# Side-chain changes in a minibinder against a (p)ppGpp synthase/HD superfamily hydrolase

A loop lysine, approached by several binder residues at once, is the most distinctive feature of this site on a (p)ppGpp synthase/HD superfamily hydrolase from Micrococcales. Every structure here is predicted, and every binding outcome is inferred from those predictions rather than measured.

Target sequence: MSTDQDTQRHPESQRPHPLVAAAADVAHRAHAGQVDKLAKPYIGHPAAVGAILHAQGHPAHVVAAGWLHDVVEDTDWTLSDLAAELTSTGTPDQVTGTLRLVSLLTHAHGEPRADYYLRVATDAQAVAVKAADIAHNTSPERMDALDEPTRARLTAKYRAARTALGLPAAD

Starting 67-residue minibinder: PLTRKQRRRRKLKRLRRRVLEKYKDDPKQVAAIRKNFARLFRKLEAQPPDSEDDDLWDPYFNDDDDD

That lysine is the target's Lys37. The binder's first two helices lie against its loop, from Ala32 to Ala39. The binder's third helix and the acidic loops flanking it reach Lys37 and the target's Arg113, Asp147, Thr150, Arg153 and Lys157. Each step changes the binder and is compared with the running best, initially the starting design.

## Serine in place of Asp64

The binder's Asp64, in the tail, rests against the target's Pro149 and hydrogen-bonds through its backbone to the like-charged Asp147. Introducing serine leaves predicted affinity about the same. Serine removes the repulsion and adds a side-chain hydrogen bond to Asp147, but the binder's Phe61 loses its bond to Lys37, perhaps offsetting the gain. The change is not kept.

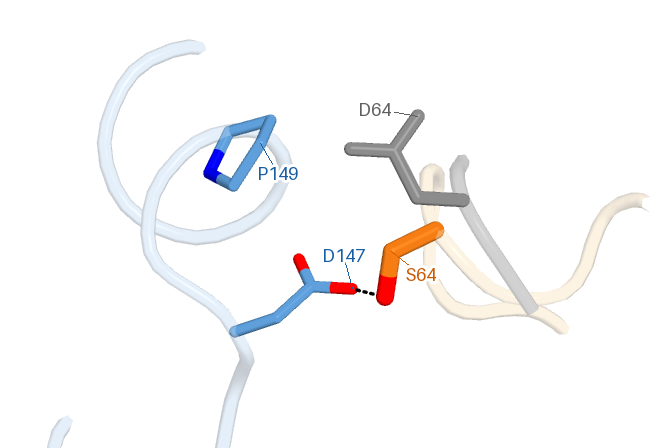
Serine (orange) in place of Asp64 (gray), with the target's Asp147 and Pro149 in blue. The close-ups each come from a single predicted structure, whose polar contacts are dashed; the description keeps to bonds found in a majority of the models.

## Phenylalanine in place of Leu15

Leu15, in the binder's first helix, only grazes the target's Val35, Asp36 and Lys37. With phenylalanine there, the complex is predicted to strengthen. The ring lies against Val35 and Lys37, probably filling space that leucine leaves open, although some backbone hydrogen bonds disappear elsewhere. This design becomes the running best.

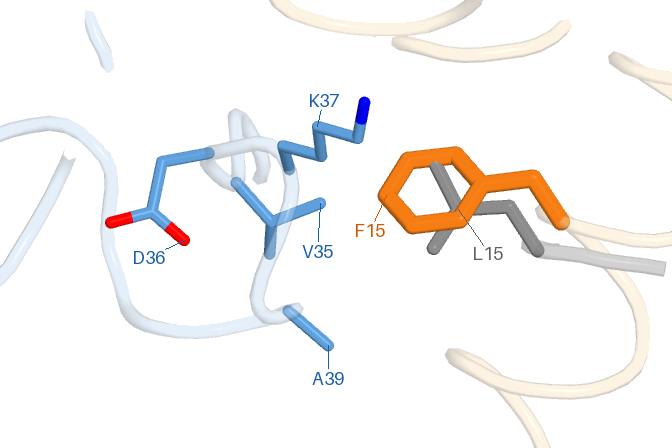
Phenylalanine in place of Leu15, with the target's Val35, Asp36, Lys37 and Ala39.

## Aspartate in place of Asn36

Asn36, in the binder's second helix, contacts the target's Gly33 and hydrogen-bonds to Gln34. Aspartate is expected to leave the binder holding less tightly. The Gln34 bond survives, but the Gly33 contact goes and the binder shifts position, possibly because a negative charge is unwelcome near the target's Asp74. Asparagine stays.

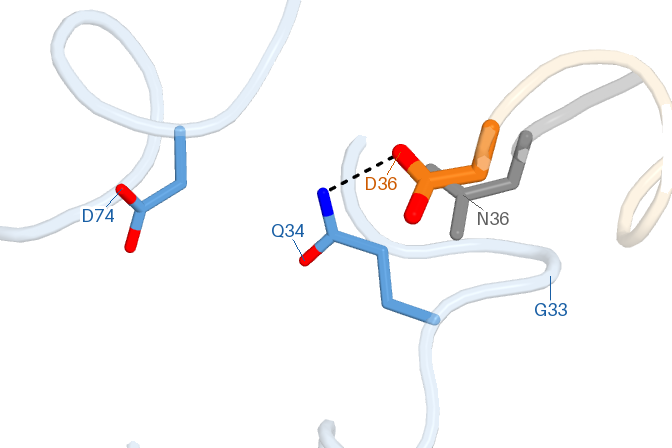
Aspartate in place of Asn36, with the target's Gly33, Gln34 and Asp74.

## Methionine in place of Arg42 and lysine in place of Pro59

The binder's Arg42, in the second helix, has no consistent target contact, and Pro59, in the third, only brushes Lys37. The variant with methionine and lysine, respectively, is predicted to bind more strongly, and both are carried forward. Lys59 forms salt bridges with the target's Asp70 and Asp74 and a backbone-to-backbone hydrogen bond with Lys37, while Met42 finds no lasting partner. Charge pairing is a plausible cause, but neither change is tested alone.

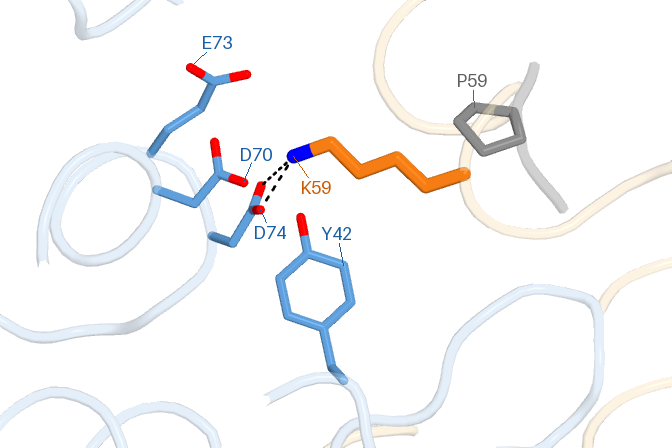
Lysine in place of Pro59, with the target's Tyr42, Asp70, Glu73 and Asp74.

## Serine in place of Asp64, revisited

In the running best, Asp64 lies against the target's Pro149 and Asp147, its backbone bonded to the latter. Serine here improves predicted affinity and is kept. It again replaces repulsion with a hydrogen bond to Asp147, and this time Phe61 retains its bond. The binder's Asp54 also gains a salt bridge to the target's Arg153. The value of this change apparently depends on the surrounding sequence.

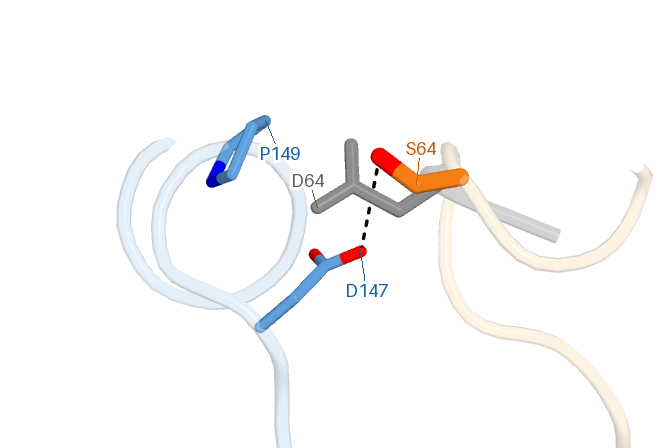
Serine in place of Asp64, with the target's Asp147 and Pro149.

## Phenylalanine in place of Gln29

Gln29, in the binder's second helix, makes no sustained target contact. In the phenylalanine mutant, computed binding is diminished. The ring reaches the target's Gly33 and Val35, but the binder's Asp54 parts from Arg153 and Phe61 loses its bond to Lys37, losses that may outweigh the new packing. Glutamine stays.

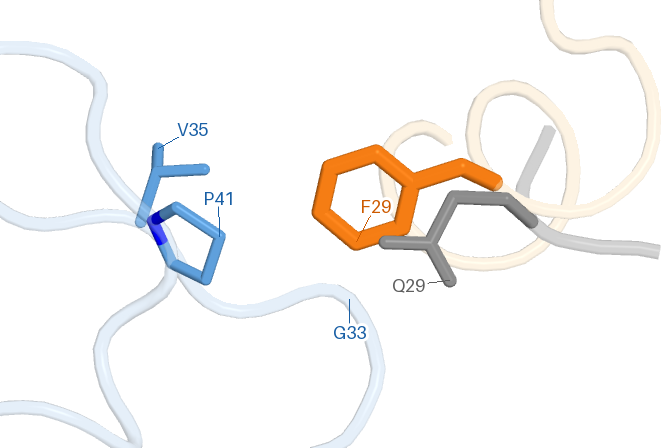
Phenylalanine in place of Gln29, with the target's Gly33, Val35 and Pro41.

## Lysine in place of Asn62

Asn62, in the binder's tail, fits against the target's Leu146 and Asp147 and hydrogen-bonds to the Asp147 backbone. Introducing lysine lowers predicted affinity, and the change is dropped. Lysine only skims Lys37, Asp147 and Thr150, suggesting that a well-placed amide matters more here than a charge opposite to that of Asp147.

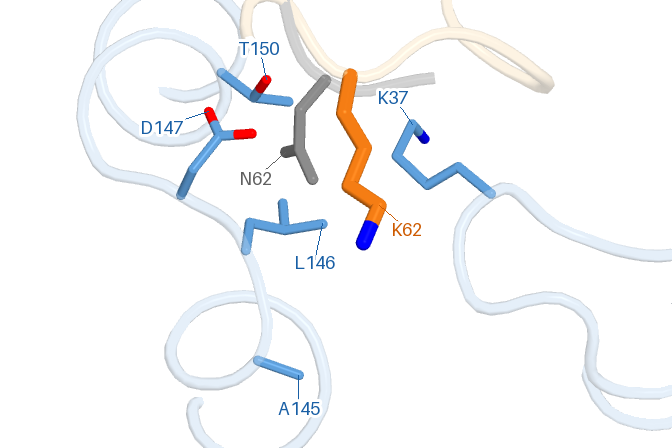
Lysine in place of Asn62, with the target's Lys37, Leu146, Asp147 and Thr150.

## Alanine in place of Tyr60

Tyr60, in the binder's third helix, makes only glancing contact with the target's Val35 and Lys37. Owing to the change to alanine, the modelled complex weakens, so tyrosine stays. Alanine grazes Asp36 and Lys37, and the neighbouring Lys59 loses its backbone bond to Lys37. The ring may help position this stretch of the binder.

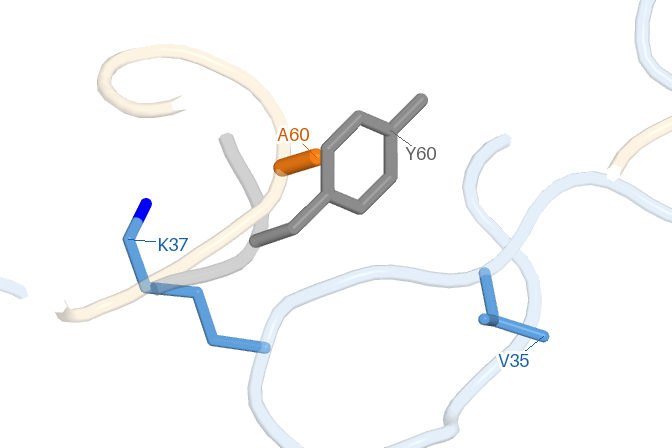
Alanine in place of Tyr60, with the target's Val35 and Lys37.

## Phenylalanine in place of Tyr23

Tyr23, in the binder's first helix, hydrogen-bonds to the backbone of the target's Ala39. Phenylalanine is expected to leave the binder holding far less tightly, and is discarded. The ring alone hardly reaches Val35 and Ala39. Since only the hydroxyl is removed, its hydrogen bond is probably an important anchor.

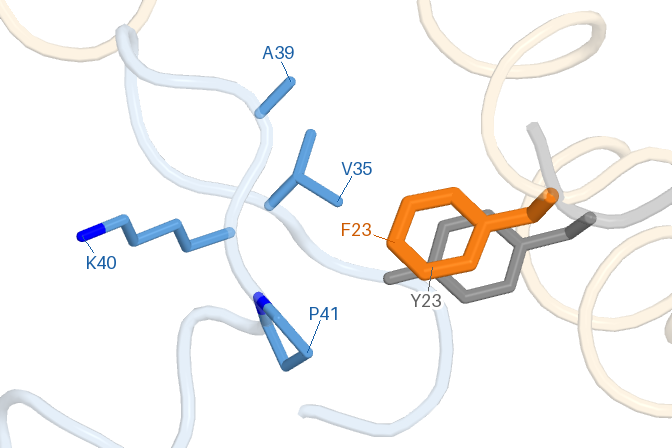
Phenylalanine in place of Tyr23, with the target's Val35, Ala39, Lys40 and Pro41.

## Isoleucine in place of Phe15

The binder's Phe15 lies against the target's Val35 and Lys37. The isoleucine variant is predicted to bind much less strongly, so phenylalanine remains. Isoleucine keeps no stable target contact. Together with the leucine result, this suggests that the position needs the reach and broad face of a ring as well as hydrophobicity.

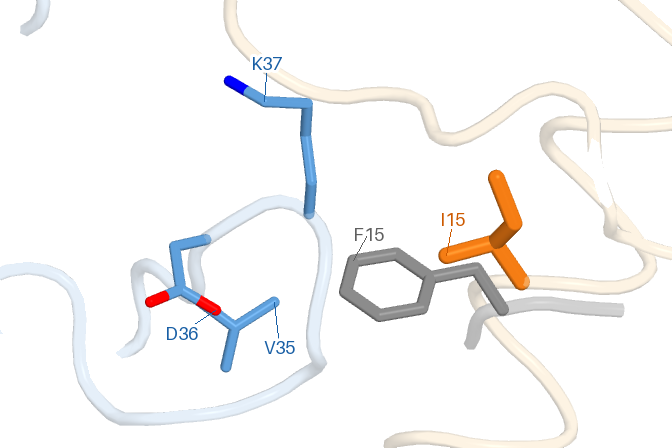
Isoleucine in place of Phe15, with the target's Val35, Asp36 and Lys37.

## Tyrosine in place of Asp63

Asp63, in the binder's tail, forms a salt bridge with the target's Arg153 and rests on Thr150, to which its backbone hydrogen-bonds. Tyrosine here weakens predicted affinity and is not kept. It meets Asp147, Thr150 and Arg153 only loosely, and its bulk apparently cannot replace the lost charge pair and hydrogen bond.

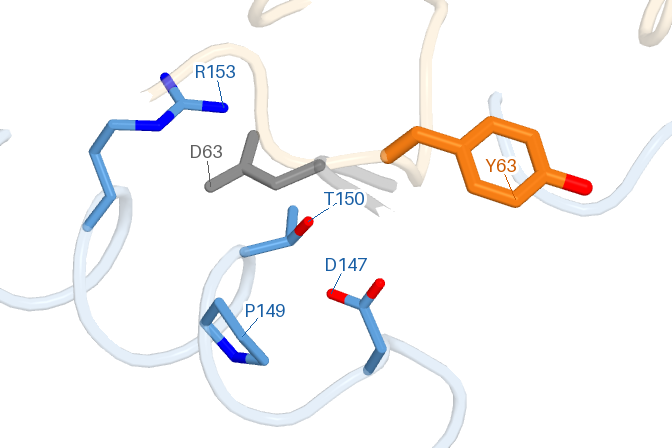
Tyrosine in place of Asp63, with the target's Asp147, Pro149, Thr150 and Arg153.

## Tryptophan in place of Phe61

Phe61, at the start of the binder's tail, hydrogen-bonds through its backbone to the target's Lys37. In the tryptophan mutant, computed binding is diminished, and phenylalanine stays. Trp61 loses that bond and merely brushes Lys37. The larger ring may displace the backbone, and new contacts farther along the tail seem not to compensate.

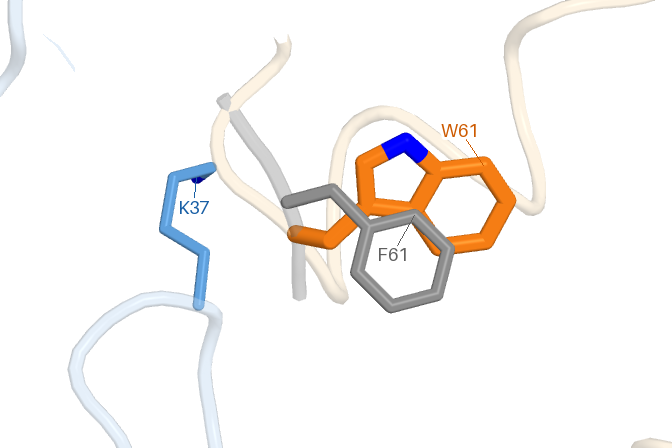
Tryptophan in place of Phe61, with the target's Lys37.

## Phenylalanine in place of Gln29 and proline in place of Leu56

Neither the binder's Gln29 nor its Leu56, in the third helix, touches the target consistently. Introducing phenylalanine and proline lowers predicted affinity, and both are dropped. Phe29 meets the target's Gly33 and Pro41, Pro56 gains no partner, and the binder's Arg18 and Asn62 lose hydrogen bonds. Proline may disturb the helix, but phenylalanine is already unfavourable alone.

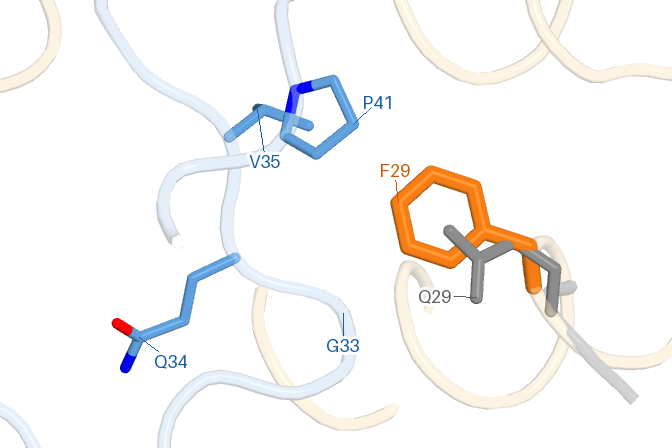
Phenylalanine in place of Gln29, with the target's Gly33, Gln34, Val35 and Pro41.

## Arginine in place of Lys22 and tyrosine in place of Lys59

The binder's Lys22, in the first helix, hydrogen-bonds to the target's Ala39 backbone, while Lys59 pairs with Asp74 and bonds to the Lys37 backbone. With arginine and tyrosine, respectively, the modelled complex weakens, so both lysines stay. Arg22 bonds to the target's Leu38 backbone instead, and Tyr59 contacts its Asp36, Tyr42 and Arg142. The lost salt bridge may contribute, although the changes cannot be separated.

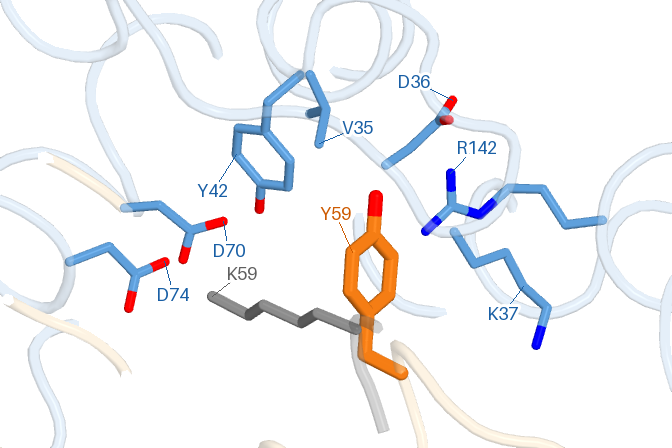
Tyrosine in place of Lys59, with the target's Asp36, Lys37, Tyr42, Asp74 and Arg142.

## Threonine in place of Asn62

The binder's Asn62 contacts the target's Leu146 and bonds to the Asp147 backbone. Threonine is expected to leave the binder holding less tightly, and is set aside. It settles against Lys37 and Thr150 without that bond. As with lysine, the likely cost is the missing amide.

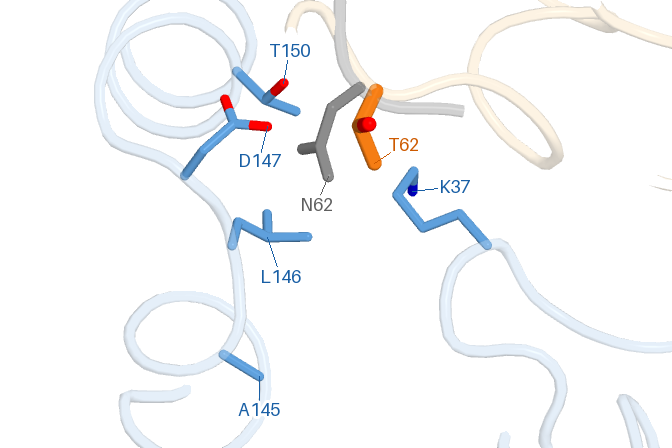
Threonine in place of Asn62, with the target's Lys37, Leu146, Asp147 and Thr150.

## Isoleucine in place of Tyr60

The binder's Tyr60 sits at the fringe of the target's Val35 and Lys37. The isoleucine variant is predicted to bind less strongly and is not kept. Isoleucine only grazes Lys37, and the binder's Phe15 loses its packing against that lysine. As with alanine, an indirect, supporting role for tyrosine seems likely.

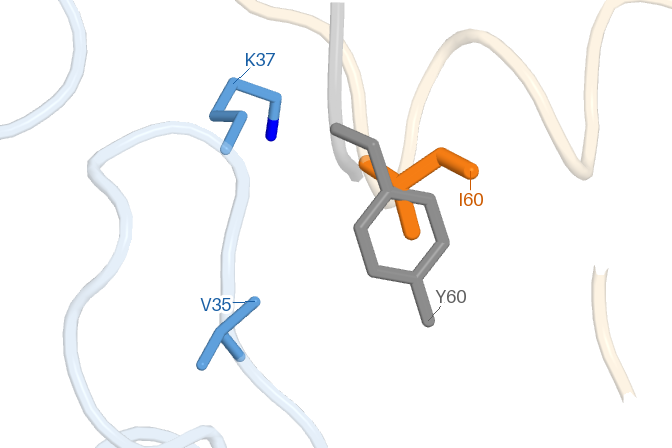
Isoleucine in place of Tyr60, with the target's Val35 and Lys37.

## Glutamate in place of Asp63

The binder's Asp63 engages the target's Thr150 and Arg153. Glutamate here weakens predicted affinity, so aspartate stays. The backbone bond to Thr150 persists, but the packing and the salt bridge do not. Since the charge is unchanged, side-chain length probably matters too.

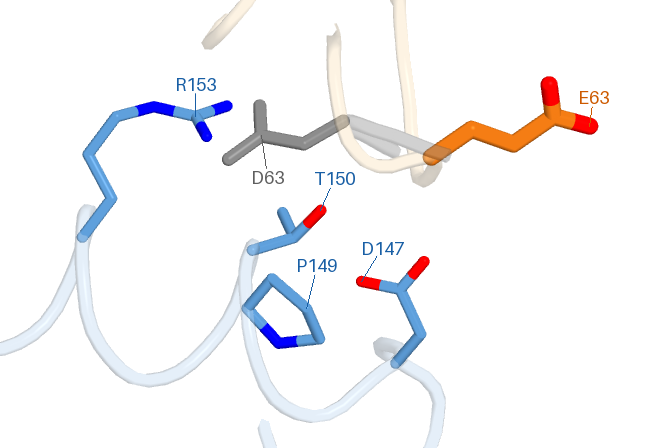
Glutamate in place of Asp63, with the target's Asp147, Pro149, Thr150 and Arg153.

## Tryptophan in place of Asn36 and glutamate in place of Leu56

The binder's Asn36 touches the target's Gly33 and bonds to Gln34, while Leu56 has no regular partner. In the mutant with tryptophan and glutamate, computed binding is diminished, and neither is kept. Trp36 lies against Gln34 and Val35 without the hydrogen bond, and Glu56 scarcely reaches the target's His109. The lost amide may matter, as the aspartate variant suggests, but either change could be responsible.

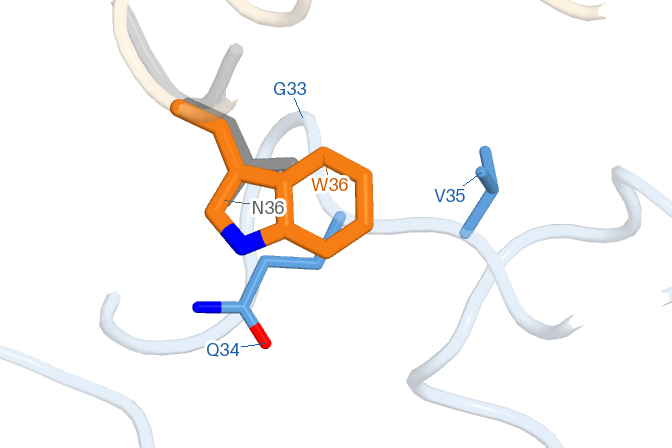
Tryptophan in place of Asn36, with the target's Gly33, Gln34 and Val35.

## The resulting design

The best design overall has phenylalanine in place of Leu15, methionine in place of Arg42, lysine in place of Pro59 and serine in place of Asp64. It is predicted to bind far better than the start, and its interface is modelled with confidence.

Final sequence: PLTRKQRRRRKLKRFRRRVLEKYKDDPKQVAAIRKNFARLFMKLEAQPPDSEDDDLWDKYFNDSDDD

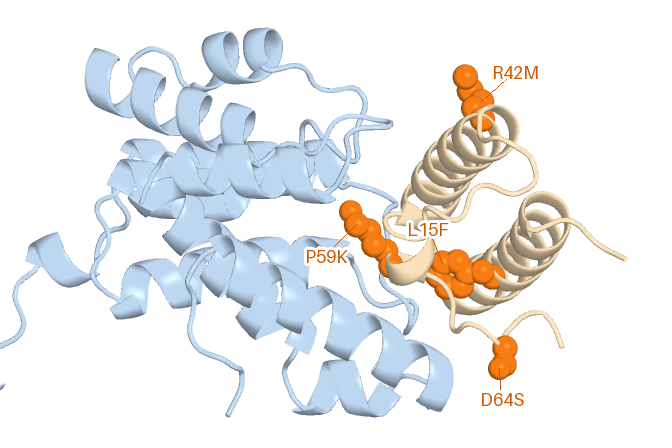
The final complex, with the target pale blue, the binder pale orange and the side chains that differ from the start as orange spheres.

## What the target wants from a binder

The predictions favour a binder that holds the target's Lys37 loop through packing and backbone hydrogen bonds. The clearest preferences are phenylalanine at binder position 15, against Val35 and Lys37, and tyrosine at 23, bonded to Ala39. Asparagine suits position 36, and tyrosine and phenylalanine suit 60 and 61, perhaps by shaping the backbone. Lysine at 59 complements the target's Asp74, although the evidence comes only from paired changes.

Around the target's Asp147, Thr150 and Arg153, short polar side chains are favoured: asparagine at binder position 62, aspartate at 63 and, with the other retained changes, serine at 64. The binder's Asp54, Asp55 and Asp58 pair with basic target residues but are never varied. The contacts of Asp54 and of the binder's Arg18 vanish after many unrelated changes, so their loss says little about any one substitution.

The predictions argue against leucine or isoleucine at 15, removing the hydroxyl at 23, phenylalanine at 29, aspartate at 36, removing the ring at 60, lysine or threonine at 62, and larger side chains at 61 or 63.